# Minibinder variants against ribosomal protein uS5

The target is small ribosomal subunit protein uS5 from Magnetococcus marinus.

Target sequence: MSQREKKNQEAVYESESEFIEKLVAIKRTAKVVKGGSRFNFSAIVVVGDGKGSVGYGLGKAKEVPEAIRKATDQAQKQMIKVEIKDGRTIFHETIGRFGAGNVVLRPASAGTGIIAGGSMRPIFEAIGISDVLAKSTGTSNPHNLIKATFAALQNISPPKRVAAKRGLAAKNVRIRD

Starting binder sequence: MIIVKLKLTAESWEDMFEIIRRIFEIERENPGIKIEWEIILGKVYKNYTKEHLDELEETDKLQ

Computed backbone of the complex, before any changes:
Amino acid sequence: MSQREKKNQEAVYESESEFIEKLVAIKRTAKVVKGGSRFNFSAIVVVGDGKGSVGYGLGKAKEVPEAIRKATDQAQKQMIKVEIKDGRTIFHETIGRFGAGNVVLRPASAGTGIIAGGSMRPIFEAIGISDVLAKSTGTSNPHNLIKATFAALQNISPPKRVAAKRGLAAKNVRIRD
Amino acid sequence: MIIVKLKLTAESWEDMFEIIRRIFEIERENPGIKIEWEIILGKVYKNYTKEHLDELEETDKLQ
């Protein structure tokens, strides 16, 4: 581990935010203008409270830090709430689609960890899921993958009788391992 | 003018900063080349901070 990585870890411990904030991707594109080329930056950020609330944002700016700030602000304004089984996993298998992106999420037993592709992992870390199996097909574009993952998360609902039987619904999920 | 497109994964903040810096150096030394890039952060265990944002701003000033 380099000296700079050690410094970065220490700086993170001094963060003022209550939210878990994860930078997913940064992109630079060239824009052809009358006098030559200019660059535009975009950033994708995921935020969550570690307790079932998670959001994502896309920010665009002429500078990277501003793109990140815009993405973070957007993510905080559009959070979803997902019920988390036992504070660690999801209640049932779910599928989400966006564009060419397809995501399948499956519950996992305690101790499995997050088994997910890179762009999906920040979502589970921010929402507070510690055990989940996630698979993606169709696209490697981070934005579409994140949108498909959010679509899958929004399809999670407790069994139809859940308001009265939340504990029993958690037991029933074990049938699939 | 030649536009080069790169898609990269960085596994740490230090890797990302070094990639961005090297891209700027290439563009400085080769004015006819412009690089479009996307960097996906693969293993980010900690929240980013003001210090990370400040370091990114410094690398942007190389452009």

All structures and binding changes described here are computed predictions, not measurements.

1. D60Y ranks worse than the starting design, which remains the parent. In the binder's second helix, Asp60 rests against target Val64 and hydrogen-bonds to its backbone. Tyr60 makes no lasting contact, the binder shifts, and its Lys7 loses a hydrogen bond to target Ser140. The ring may be too bulky for this site.

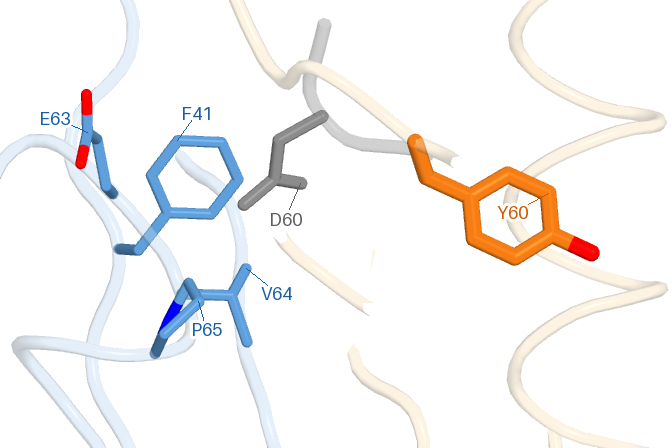
D60Y, with the old side chain in gray, the new one in orange, and target Phe41, Glu63, Val64 and Pro65 in blue. Throughout, dashed lines are the polar contacts of just the one model drawn; the discussion ignores those that don't recur across predictions.

2. L41W+T49L leaves computed binding about level and is not kept. Loop residue Leu49 gains a backbone hydrogen bond to target Glu21 and packing that includes target Leu23, Val45 and Ile68, where Thr49 has no stable contact. Trp41 trades a backbone bond with target Val24 for a bond to the backbone of target Leu23, and the binder shifts. Gains and losses may cancel.

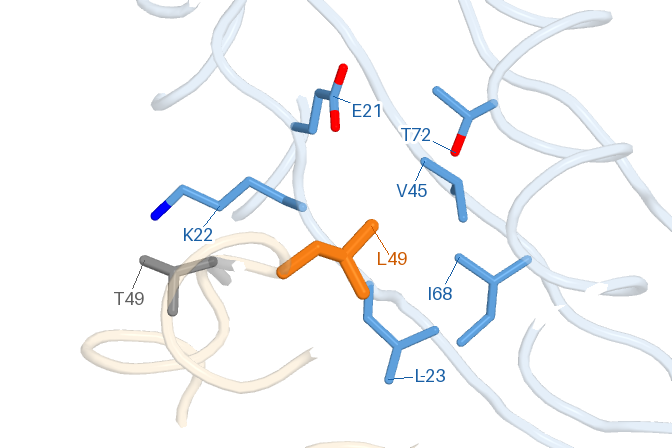
T49L near target Glu21, Leu23, Val45 and Ile68, with the parent overlaid on the new pose.

3. E36S is expected to hurt and is dropped. Glu36, in the binder's second strand, lies against target Thr29 and Ala30 and hydrogen-bonds to the Ala30 backbone. Serine seems too short to do the same: it only grazes target Arg28, and the binder moves.

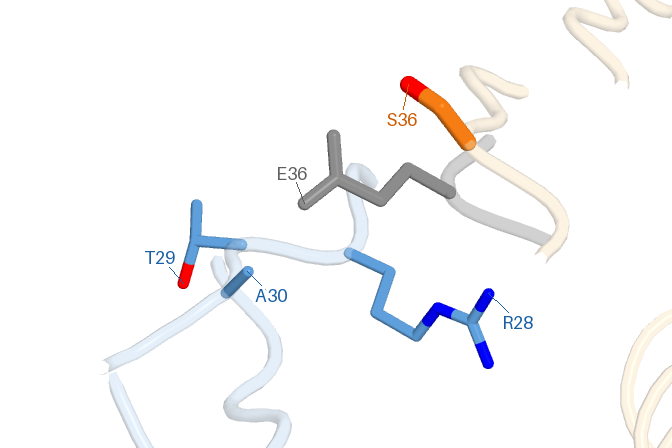
E36S beside target Arg28, Thr29 and Ala30.

4. With E27W+W37D, computed binding goes down sharply, so the parent stays. Binder Glu27, in the first helix, forms a salt bridge with target Arg28, while binder Trp37 covers target Ile26, Lys27, Arg28 and Phe41. The variant gives up both that salt bridge and a broad packing surface, and it cannot be placed reliably on the target. Either mutation could be responsible.

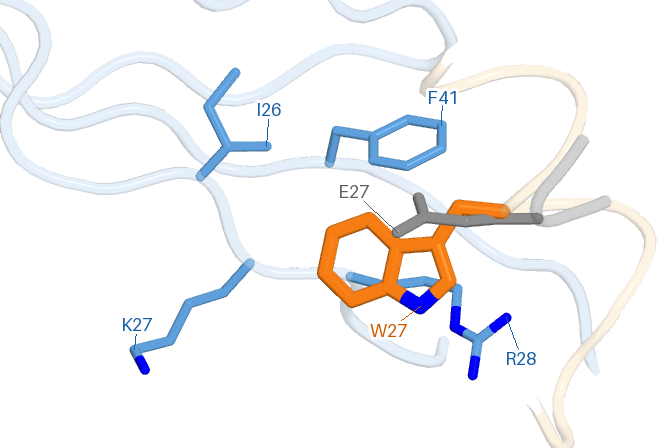
E27W with target Ile26, Lys27, Arg28 and Phe41, the parent superimposed on the new pose.

5. E14G+I39Y ranks far worse and is discarded. Binder Ile39 pairs through its backbone with target Ile26, whereas binder Glu14 has no consistent partner on the target. The variant's position is too uncertain to read contacts from. Glycine might weaken the first helix, or tyrosine might crowd the paired strands.

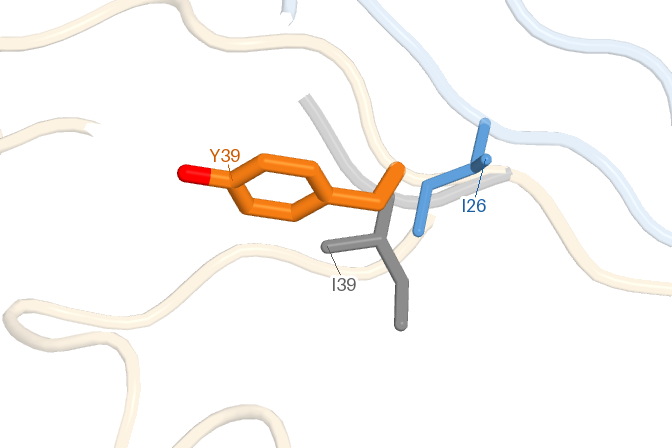
I39Y next to target Ile26.

6. F24Y+Y45L is expected to enhance affinity greatly and becomes the parent. In the first helix, Tyr24 packs against target Arg28, which Phe24 only brushes. In the loop, Tyr45 hardly reaches target Lys22, but Leu45 makes a backbone hydrogen bond to it and leans on target Pro122. Binder Leu56 and Gln63 also gain contact with target Ile26 and Phe41, respectively. The fit appears closer in several places, though neither mutation can be credited alone.

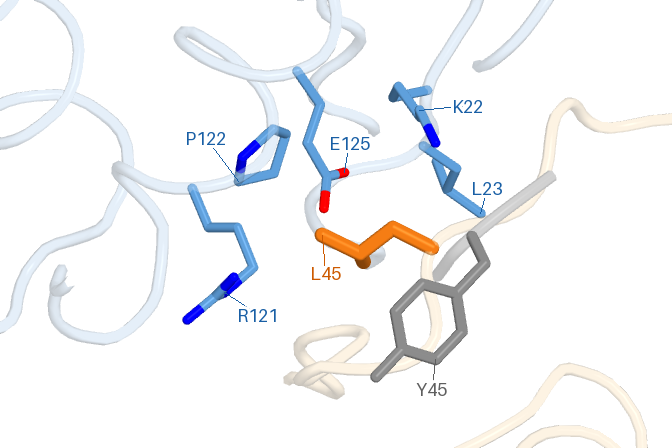
Y45L among target Lys22, Leu23, Arg121, Pro122 and Glu125.

7. W37D on its own is expected to reduce affinity greatly and is not kept. Trp37 packs against target Ile26, Arg28 and Phe41. Asp37 forms a salt bridge with that arginine, but its backbone bond moves from target Arg28 to Ala30 and the binder sits differently. A charge pair apparently cannot replace the aromatic packing, and this mutation could be enough to explain variant 4.

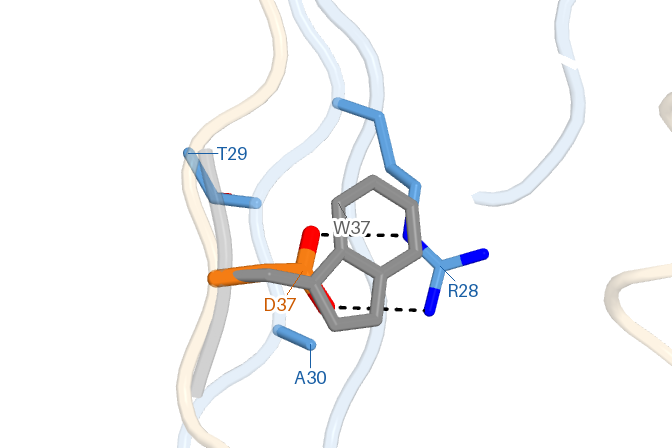
W37D with target Arg28, Thr29 and Ala30, the parent overlaid on the new pose.

8. L41I+K46P ranks about the same as the parent, which is retained. Ile41 preserves leucine's packing against target Leu23 and its backbone bond to target Val24, and it adds packing with that valine. Binder position 46 only skims target Lys22 as either lysine or proline. The main interactions survive, which probably explains the tolerance.

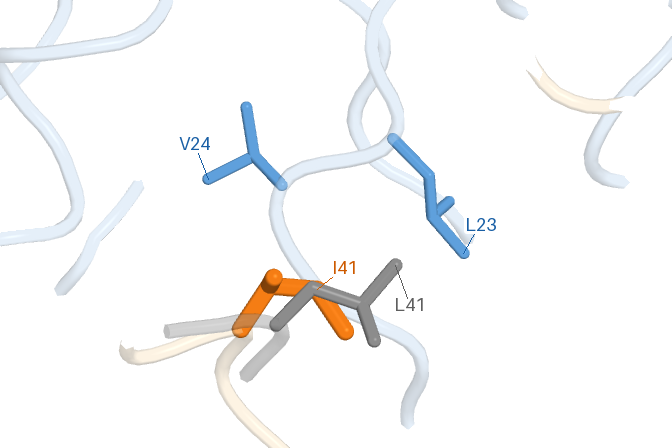
L41I against target Leu23 and Val24.

9. Computed binding goes down steeply for E36L+N47K, and the pair is dropped. In the parent, Glu36 hydrogen-bonds to the backbone of target Ala30 and loop residue Asn47 touches target Ile20. No dependable placement emerges for the variant. Leucine cannot make glutamate's hydrogen bond, and Lys47 might be repelled by target Lys22, but the two effects cannot be separated.

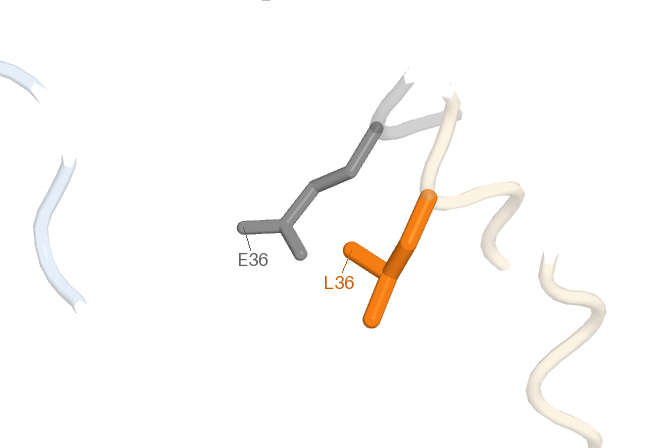
E36L, with the parent superimposed on the new pose.

10. W37Y+D60E is expected to make little difference, and the parent stays. Tyr37 keeps the backbone bond to target Arg28 and the packing against target Ile26 and Arg28, though it misses target Phe41. Glu60 still bonds to the backbone of target Val64 but brings its charge close to target Glu63. In this pairing, another aromatic ring and another acid seem to be adequate substitutes.

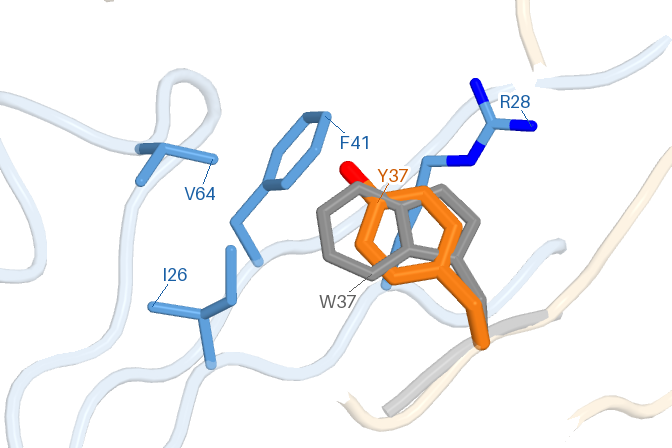
W37Y with target Ile26, Arg28, Phe41 and Val64.

11. D60L ranks far worse and is set aside. Leu60 touches target Phe41 and Val64 but cannot make aspartate's hydrogen bond to the Val64 backbone. Binder Met16, Tyr24 and Trp37 also lose their packing against target Ile26, Arg28 and Phe41, respectively. Together with variant 1, this suggests that a large hydrophobic group here disturbs the wider interface.

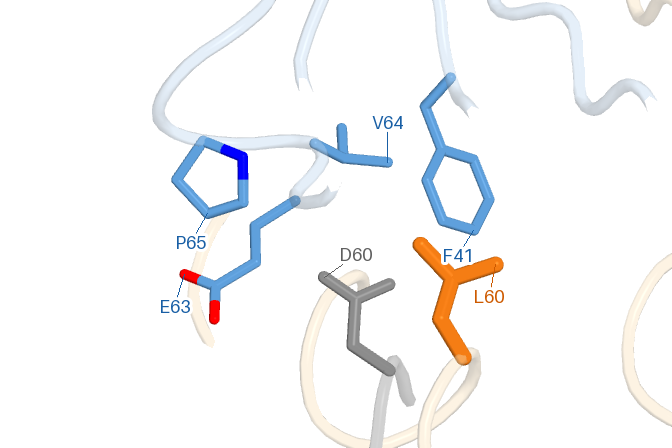
D60L near target Phe41, Glu63, Val64 and Pro65.

12. M16L is expected to help and is carried into the parent. Both side chains reach from the first helix to target Ile26, so the contacts do not explain the gain. Leucine is less flexible than methionine and may settle on this hydrophobic surface at a lower cost.

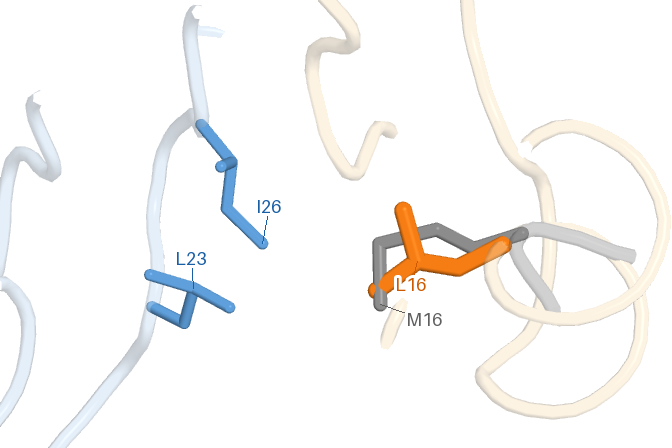
M16L beside target Leu23 and Ile26.

13. With Y48I, computed binding goes up, and the variant becomes the parent. Loop residue Tyr48 touches target Glu21, Ile68 and Thr72 and hydrogen-bonds to the threonine. Ile48 gives up Thr72 but keeps the other contacts, including a backbone bond to Glu21, and adds target Lys22, Leu23 and Val45. Binder Asn47 also gains a hydrogen bond to target Lys22. A branched aliphatic side chain probably fits this largely hydrophobic patch between strand and helix better.

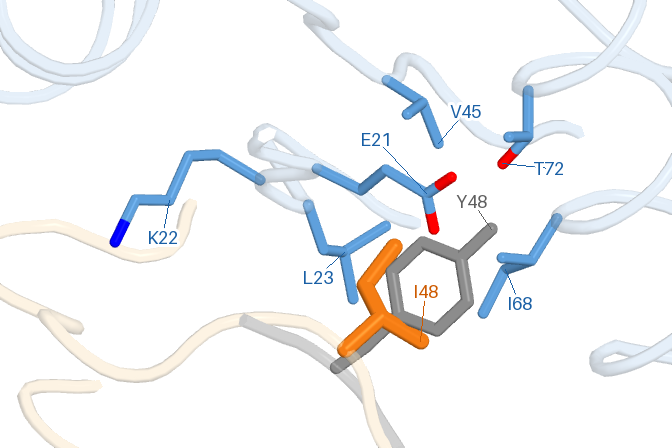
Y48I among target Glu21, Lys22, Leu23, Val45, Ile68 and Thr72.

14. D60S ranks about level with the parent and is not adopted. Ser60 loses the hydrogen bond and packing at target Val64 and finds no stable replacement. That bond therefore looks dispensable, at least in this parent, and the penalties for tyrosine and leucine more likely reflect their hydrophobic bulk.

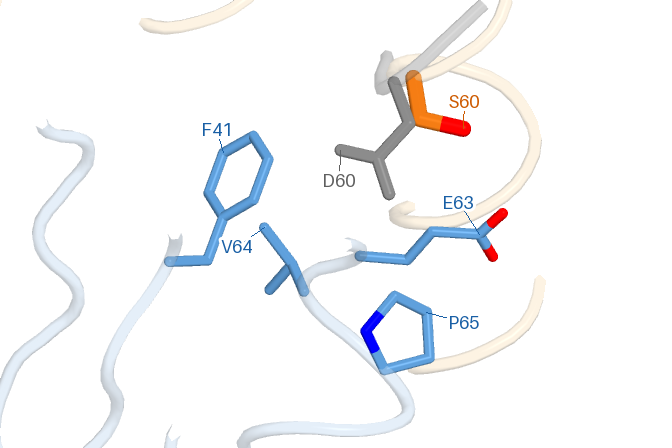
D60S with target Phe41, Glu63, Val64 and Pro65.

15. G42T+L53M is expected to leave affinity roughly unchanged and is not kept. Loop position 42 has only marginal contact with target Gly118 either way. In the second helix, Met53 retains leucine's packing against target Pro65 and Ile68 and extends to target Arg69. Losses elsewhere, including the bonds from binder Lys7 to target Ser140, may offset the added contact.

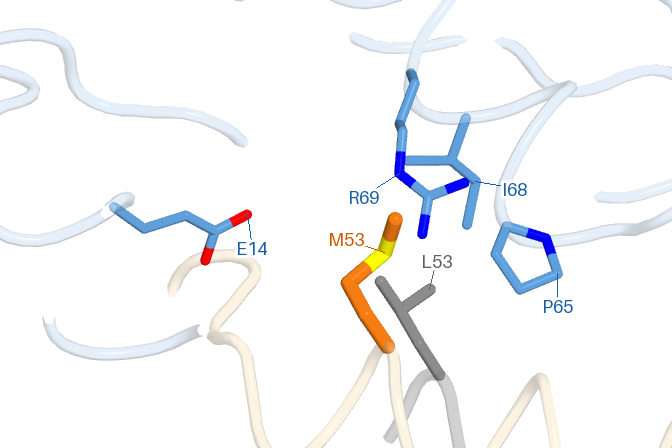
L53M near target Glu14, Pro65, Ile68 and Arg69.

16. For K34I+K50E, computed binding holds about steady, and the parent stands. Ile34 lies against target Phe39, as Lys34 does. Glu50, in the second helix, forms a salt bridge with target Arg69, whereas Lys50 has no lasting contact. It also approaches target Glu5, so attraction and repulsion may balance.

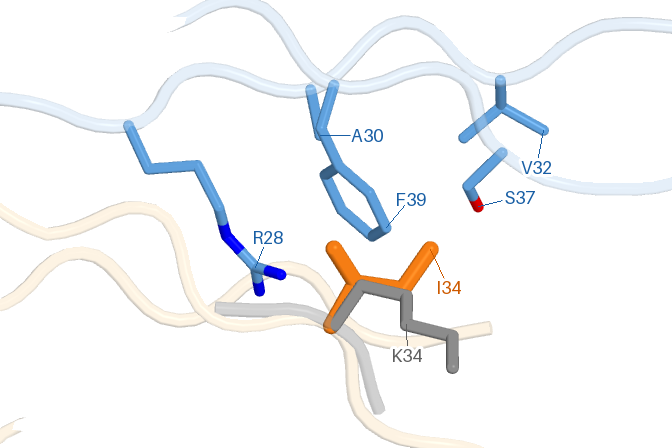
K34I with target Arg28, Ala30, Val32, Ser37 and Phe39.

The best design overall is variant 13, which carries M16L+F24Y+Y45L+Y48I. It ranks far better than the start, and its interface is predicted with confidence.

Final binder sequence: MIIVKLKLTAESWEDLFEIIRRIYEIERENPGIKIEWEIILGKVLKNITKEHLDELEETDKLQ

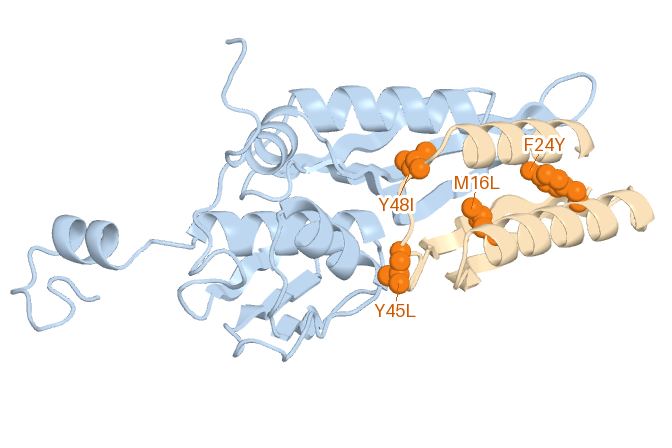
The whole final complex, with the target in pale blue, the binder in pale orange and the side chains that differ from the start as orange spheres.

Against this target, the predictions favor a binder strand that pairs with the target strand from Val24 to Arg28, using the backbone of binder positions 35, 37, 39 and 41. Along it, they favor an aromatic ring at 37 over target Ile26 and Arg28, glutamate at 36 to reach the backbone of target Ala30, and a hydrophobic residue at 41 against target Leu23.

Around that strand, they favor aliphatic packing, with binder Leu16 on target Ile26 and binder Ile48 among target Leu23, Val45 and Ile68. Binder Tyr24 and Leu45 are favored as a pair, with Tyr24 joining binder Glu27 around target Arg28. Binder Leu53 and Leu56 cover the target helix from Val64 to Ile68, while position 60 suits an acidic or small polar side chain.

The changes to avoid, by these predictions, are aspartate at 37, serine at 36 and bulky hydrophobic residues at 60, along with the pairs E14G+I39Y and E36L+N47K. A new contact is best judged together with whatever the rest of the interface gives up.